# Fitting a minibinder to a charged face of ribonuclease P protein

The target, the protein component of ribonuclease P from a Chlorobiota bacterium, posed a problem of mixed chemistry. Its largely helical site set basic R115, R119 and R120 among acidic E82, E116 and E123, with polar Q77, S80 and T81 and hydrophobic M78, W122 and L126 alongside. A binder had to accommodate both charges while finding surface to pack against. All structures and binding effects described here were computed, and none were measured.

Target sequence: MVKLRPLKRRKEIQHLWEQGQRLTSAMMTVVVLYREGENKGDVGYVVSVPRRRVRQAVERNRLRRLMRAALCTAVKQMQSTEGDIPFRAVGLVWRGSEEKPVKRLRLWDILPQVRELLRRAWEGCL

Starting binder: SEEEKAEIRRQAASLAEFASETVARLKRNIPRYKRMIRAIKASPEAGTPEGKAMIRKLRRATRRRKKRIPRIKRNTKRTVKEMLAKLNQ

Co-folded model of the target and the binder:
């Protein structure tokens, strides 16, 4: 079972943002780097909640935790169903929510969009 | 406990839903790729290296999607069975 590893090195994070494929939904943007060959390591990740989007630090921290949980759930589901994960690294960037304030968001509000974004990213791997 | 059993059932349902949605998307993409191949073949690009390369790419994508569908169904069935077996422990 592949695990998610937080990206901590600045150069790795910068490489993801600069070279990754971007897909956007209403609430989030996903950025992915695909595996090359038989790479079998952990999937690197980073979540970003820009201060201009969510002004209060407490809300940003809570939202980052939700985004990490949604990503972990979606990747585990992909691994269980596909037997493999095409991503070397995944970034999630918060965009906003029109239907609920951030303090009312729950995992079930964001998980469907994370799943859809990752499915789209996989389908983009021709 | 009953809470643990309810959580296992929720997780199994969530996985089955995810797998079903993935298969549905793959099934929609296959005819779309076939339509794109037909469109290229009917265009001036059909005889060009670029057109031929795109057709090869779309054919490979179609074959890969067709192979993924039965694999997803098998893996999901196995995983759900393993999750539900925990309810009897």
């Amino acid at each position: 079972m592949v695990k998610l590893r937080p990206l901590k090195r600045r150069k790795e994070i910068q490489h993801l943002w600069e070279q990754g494929q971007r897909l956007t939904s209403a609430m989030m943007t996903v950025v992915v780097l695909y595996r090359e060959g038989e790479n079998k390591g952990d999937v690197g990740y980073v979540v970003s909640v820009p201060r201009r989007r969510v002004r209060q630090a407490v809300e940003r921290n809570r939202l980052r935790r939700l985004m990490r949980a949604a990503l972990c759930t979606a990747v585990k589901q992909m691994q269980s169903t596909e037997g493999d994960i095409p991503f070397r690294a995944v970034g999630l960037v918060w965009r906003g929510s029109e239907e609920k304030p951030v303090k009312r968001l729950r995992l079930w509000d964001i998980l469907p969009q994370v799943r859809e974004l990752l499915r789209r990213a996989w389908e983009g791997c021709l | 406990s009953e809470e643990e059993k309810a959580e296992i059932r929720r997780q199994a349902a969530s996985l089955a839903e995810f797998a079903s949605e993935t298969v549905a998307r793959l099934k929609r993409n296959i005819p779309r790729y076939k339509r794109m191949i037909r469109a290229i073949k009917a265009s001036p690009e059909a005889g060009t290296p670029e057109g031929k390369a795109m057709i090869r790419k779309l054919r490979r994508a179609t074959r890969r999607r067709k192979k993924r569908i039965p694999r997803i169904k098998r893996n999901t069935k196995r995983t759900v069975k393993e999750m539900l077996a925990k309810l009897n422990q």

The 89-residue binder met this site with two helices. Helix 1 ran past target Q77, R115 and R119, while helix 2 faced target T81, E82 and W122. Both reached target E123.

## 1. L26->Q, Y33->E and R71->Y

In binder helix 1, L26 grazed target E123, and Y33 grazed target E123 and L126. In helix 2, R71 formed a salt bridge and a hydrogen bond with target E82, the latter to its backbone. The replacements were predicted to diminish binding, and no reliable pose emerged. Removing an ion pair and placing an acid near target E123 were both plausible causes. The starting binder remained the working design.

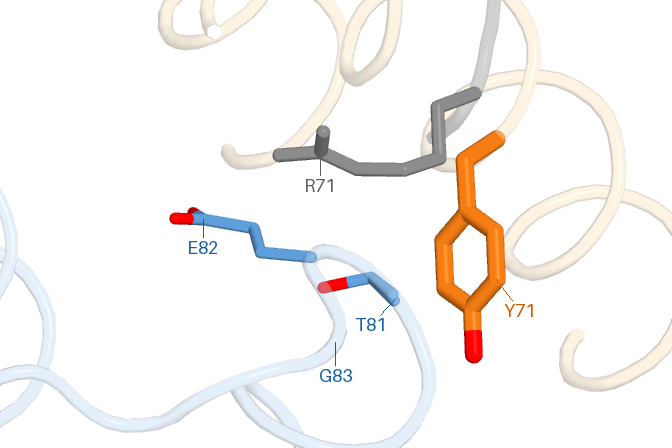
Binder R71->Y beside target T81, E82 and G83, with the old side chain gray, the new one orange and target residues blue. In every panel, a dashed line is a polar contact in that particular model; the discussion ignores those that don't recur across predictions.

## 2. T62->I and R64->E

Both positions lay in binder helix 2, where T62 had no lasting target contact and R64 only brushed target L126. Predicted affinity was higher, and both replacements entered the working design. Neither new side chain held a steady contact, although binder F18 now packed against target T81. The effect may have been indirect, since isoleucine suits a helix better than threonine and glutamate could offset nearby positive charges.

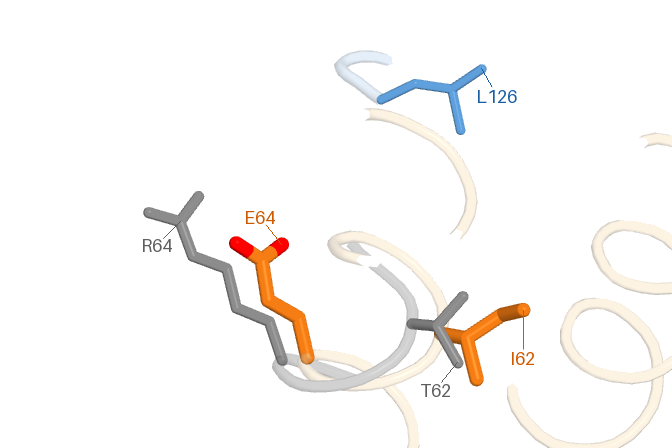
Binder R64->E and T62->I, shown with target L126.

## 3. L15->H

Binder L15, in helix 1, rested against target Q77, S80 and T81. Histidine brought a large predicted loss and was discarded. The complex could not be modelled with confidence. Although those target residues are polar, leucine probably fitted their carbon atoms better than a rigid, polar ring could.

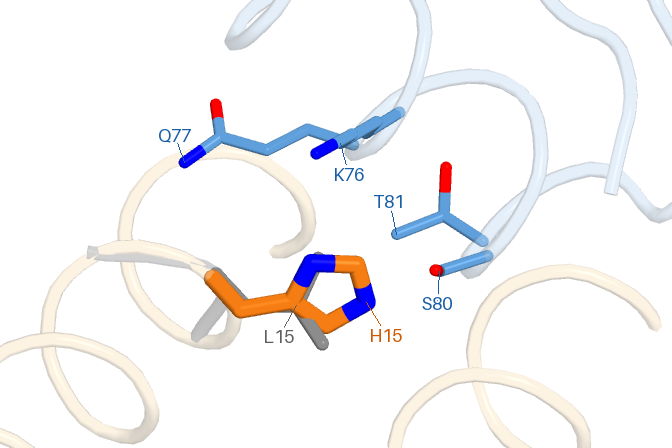
Binder L15->H, overlaid on the earlier pose, near target K76, Q77, S80 and T81.

## 4. K57->S and T76->S

In binder helix 2, K57 packed against target L126, while T76 lightly touched target S80 and T81. Predicted affinity was far lower, so the working design stood. With no dependable pose, the cause was uncertain. Serine lacks lysine's long carbon chain for packing, and two serines might also have weakened the helix.

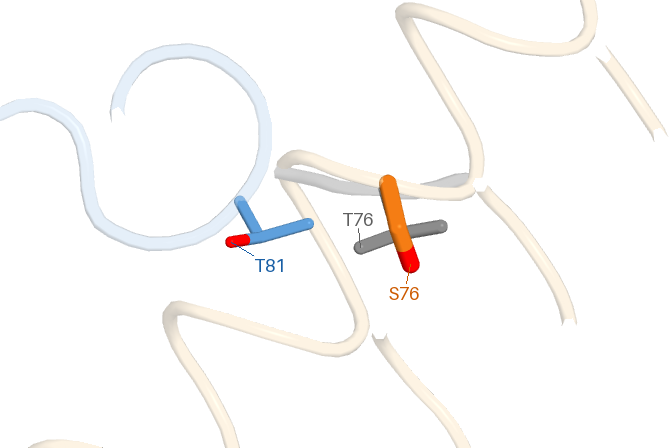
Binder T76->S next to target T81.

## 5. E21->K, N29->Q and L58->M

In binder helix 1, E21 formed salt bridges with target R115 and R119, and N29 hydrogen-bonded to target E123. Binder L58, in helix 2, skimmed target L126. This combination was predicted to diminish binding sharply and was dropped. No convincing pose remained. Putting lysine opposite two arginines was the likeliest cause, though that replacement was never tested alone.

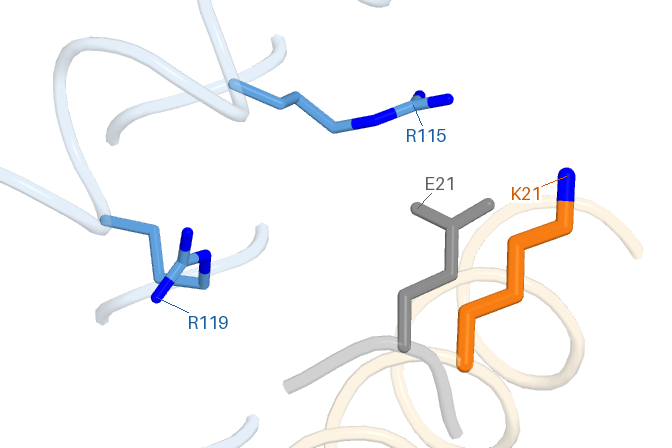
Binder E21->K facing target R115 and R119.

## 6. A61->V

Binder A61, in helix 2, made only glancing contact with target L126. Predicted affinity was essentially unchanged, and alanine stayed. Valine did pack against that leucine, but extra contact at the edge of the site apparently offered little.

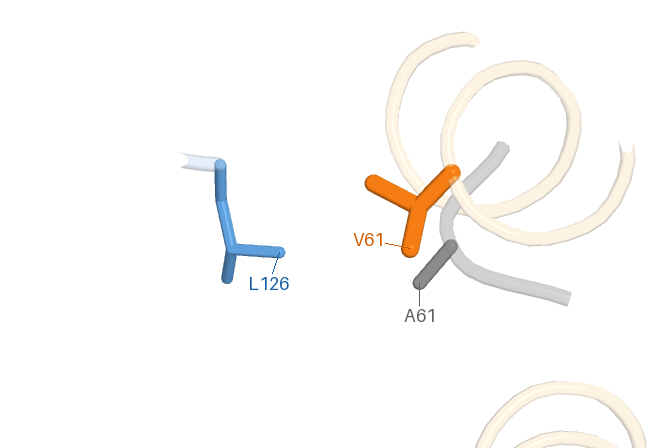
Binder A61->V beside target L126.

## 7. R25->F

Binder R25, in helix 1, formed a salt bridge with target E116 and packed against target E123, while lying close to the like charge of target R119. The replacement produced a large predicted gain and joined the working design.

Phenylalanine packed against target R119, R120 and E123. It probably relieved repulsion while covering the carbon-rich stems of those side chains. Binder T22 gained a hydrogen bond to target R119, and binder Y33 gained one to target E123. These changes evidently outweighed losing the bridge to target E116, along with the contacts of binder F18, E21 and N29 to target R119, R115 and E123, respectively.

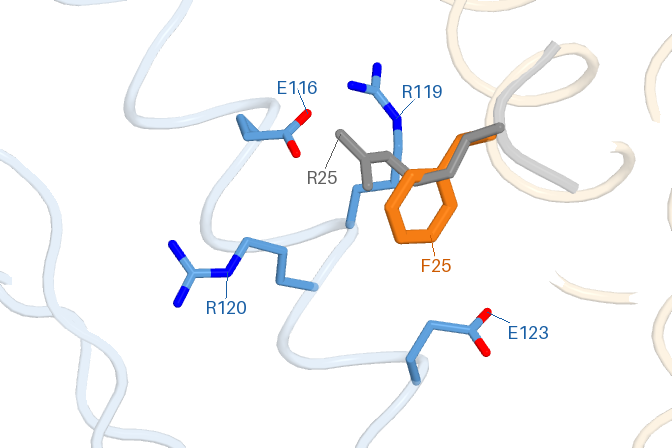
Binder R25->F among target E116, R119, R120 and E123.

## 8. R68->K and N75->Q

In binder helix 2, R68 paired with target E82 and packed against target W122. Binder N75 lay against target T81 and hydrogen-bonded to its backbone. Predicted affinity fell steeply, and neither replacement was kept.

Lysine retained the tryptophan contact but lost the salt bridge, while glutamine merely brushed target S80 and T81. Binder R71 also lost both its bonds to target E82. This polar network seemed to depend on side-chain length and shape as well as charge.

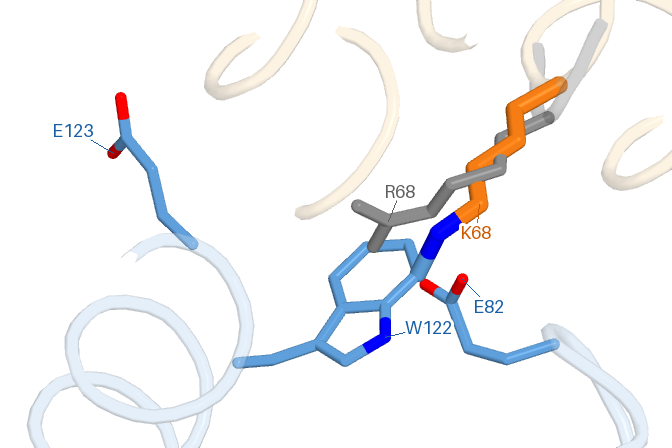
Binder R68->K with target E82, W122 and E123.

## 9. R32->K, R65->A and T79->I

Binder R32, in helix 1, had no steady target contact. In helix 2, R65 formed a salt bridge with target E123, and T79 grazed target S80. Together the replacements were predicted to boost binding, and all were carried forward.

Neither K32 nor A65 held a target contact, but I79 packed against target S80, which binder L15 released. Binder F18 regained packing on target R119 and added a backbone hydrogen bond with it, while binder E21 recovered its bridge to target R115. Helix 1 may have settled more favorably, though no single replacement could be credited.

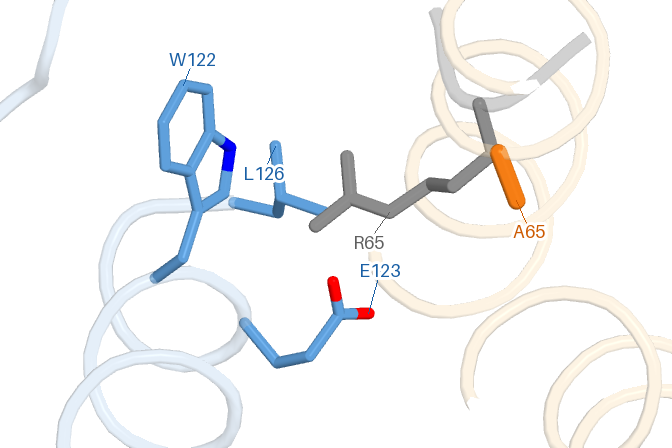
Binder R65->A near target W122, E123 and L126.

## 10. R60->V and R68->I

In binder helix 2, R60 had no persistent target contact, whereas R68 now bridged target E82 and E123 and packed against target W122. A large predicted loss followed, leaving the working design unchanged. The pose became unreliable. Isoleucine could not pair with either acid, and valine may have added a cost in helix stability.

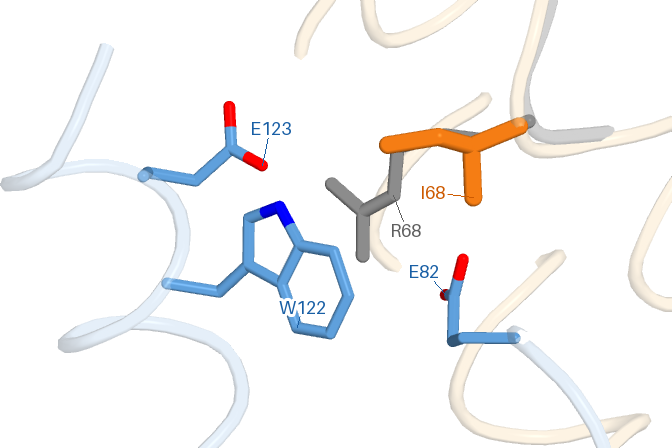
Binder R68->I, overlaid on the earlier pose, with target E82, W122 and E123.

## 11. M54->K and T76->S

Binder M54, in helix 2, made no steady target contact, and T76 just reached target T81. Predicted affinity was higher, and the working design took both replacements.

The contacts did not explain the gain: K54 had no steady partner, S76 still grazed target T81, and binder F18 lost its packing on target R119. Serine's acceptance here pointed toward K57->S as the trouble in trial 4, although the surrounding design had since changed.

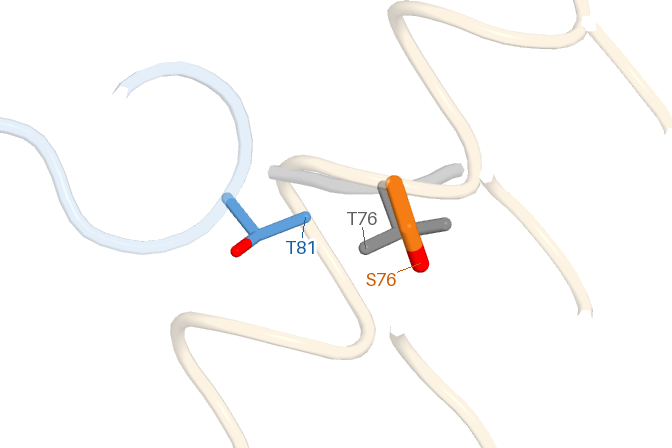
Binder T76->S alongside target T81.

## 12. I79->K

Binder I79, in helix 2, packed against target S80. Lysine left predicted binding about level and was not adopted. It scarcely touched the serine, while binder F18 regained packing on target R119. Either these shifts offset each other or the isoleucine contact mattered little.

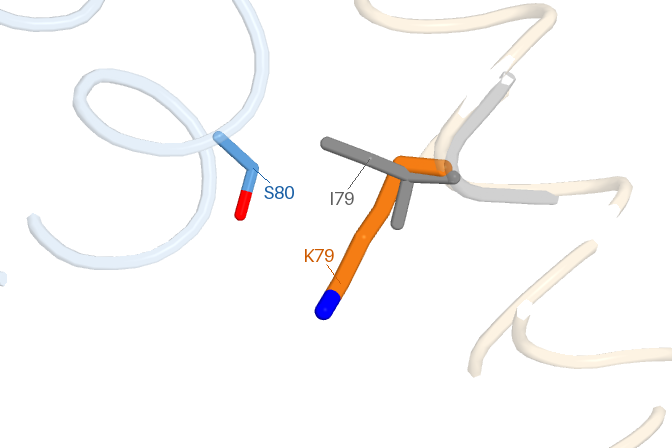
Binder I79->K beside target S80.

## 13. F18->Y and R68->I

Binder F18, in helix 1, packed against target Q77, M78, T81 and R115 and shared a backbone hydrogen bond with target R119. Binder R68 still engaged target E82, E123 and W122. The pair gave a predicted loss and was set aside.

Tyrosine preserved the packing and hydrogen-bonded to target E82 instead of R119. Isoleucine kept only the tryptophan contact. Binder R71 also lost its bridge to target E82, and binder E64 its packing on target L126. New contacts from binder L26 to target W122 and binder N29 to target E123 apparently could not make up for the missing ion pairs.

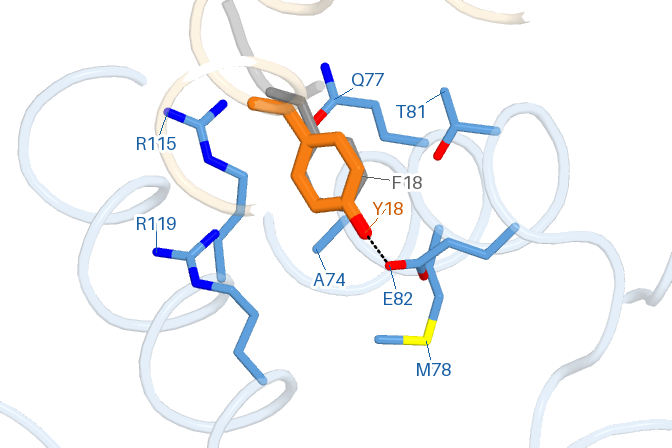
Binder F18->Y amid target Q77, M78, T81, E82, R115 and R119.

## 14. S14->M and R68->I

Binder S14, in helix 1, hydrogen-bonded to target Q77 and R115, while R68 linked target E82 and E123 beside W122. These replacements were predicted to diminish binding greatly, and both were rejected. No credible pose was found. Beyond the removal of arginine, methionine probably hurt by substituting bulk for a small hydrogen-bonding group.

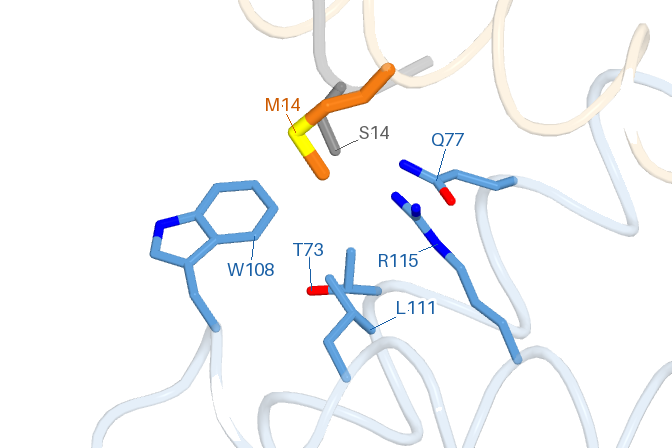
Binder S14->M near target Q77, W108, L111 and R115.

## 15. F18->D and F25->Q

Both rings projected from binder helix 1, F18 against target Q77, M78, T81 and R115, and F25 against target R119, R120 and E123. Predicted affinity was much lower, so both phenylalanines stayed. The variant had no trustworthy pose. Even beside arginines, an acid and an amide seemed unable to substitute for broad aromatic packing.

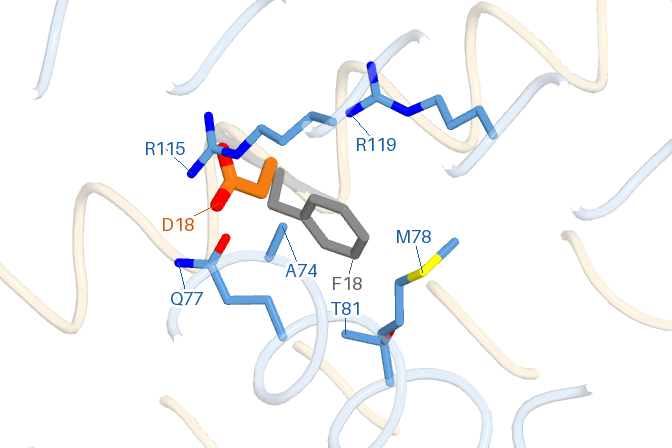
Binder F18->D, overlaid on the earlier pose, among target Q77, M78, T81, R115 and R119.

## 16. F18->Y

Binder F18 again started against target Q77, M78, T81 and R115. Tyrosine alone made no appreciable difference to predicted affinity, and phenylalanine was retained.

The ring kept its packing and exchanged the hydrogen bond with target R119 for one with target E82. Binder T22 gained packing on target R119, while binder E64 lost it on target L126. This neutral result implicated R68->I in the predicted loss of trial 13.

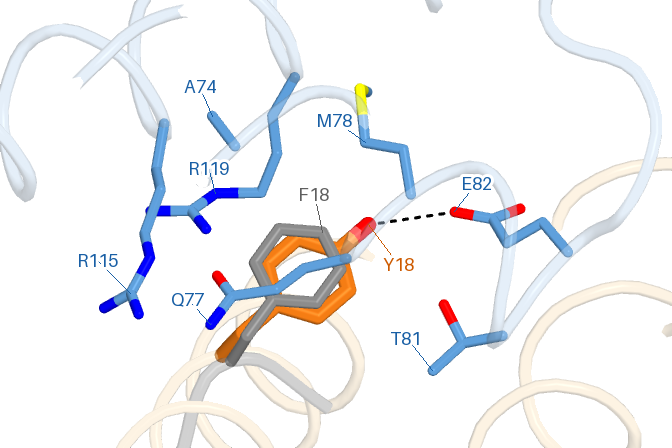
Binder F18->Y with target A74, Q77, M78, T81, E82, R115 and R119.

## What the predictions favor at this site

The best design came from trial 11 and carried R25->F, R32->K, M54->K, T62->I, R64->E, R65->A, T76->S and T79->I. Its modelled interface was confident, and its predicted affinity was far higher than that of the start.

Final binder: SEEEKAEIRRQAASLAEFASETVAFLKRNIPKYKRMIRAIKASPEAGTPEGKAKIRKLRRAIREAKKRIPRIKRNSKRIVKEMLAKLNQ

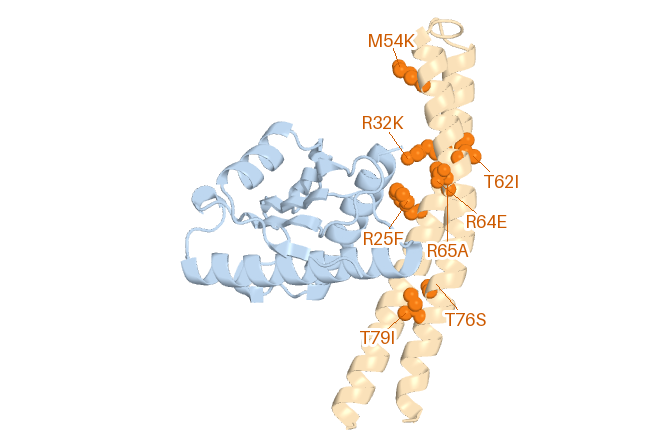
The final complex, with the target pale blue, the binder pale orange and side chains that differ from the start as orange spheres.

On binder helix 1, the predictions favored two aromatic anchors: phenylalanine or tyrosine at 18, against target Q77, M78, T81 and R115, and phenylalanine at 25, across target R119, R120 and E123. Leucine was preferred to histidine at 15. Grouped replacements also supported keeping a small hydrogen-bonding residue at 14 and an acid at 21, facing the target's arginines.

On binder helix 2, they favored arginine at 68, reaching target E82, E123 and W122. Less directly, they supported R71 and N75 for bonding to target E82 and the T81 backbone. Binder positions 61 and 79 tolerated alternatives, and the salt bridge from 65 was dispensable.

The predictions argued against positive charge beside target R119, small polar substitutes for the aromatic anchors, and replacements that disrupted the arginine network around target E82.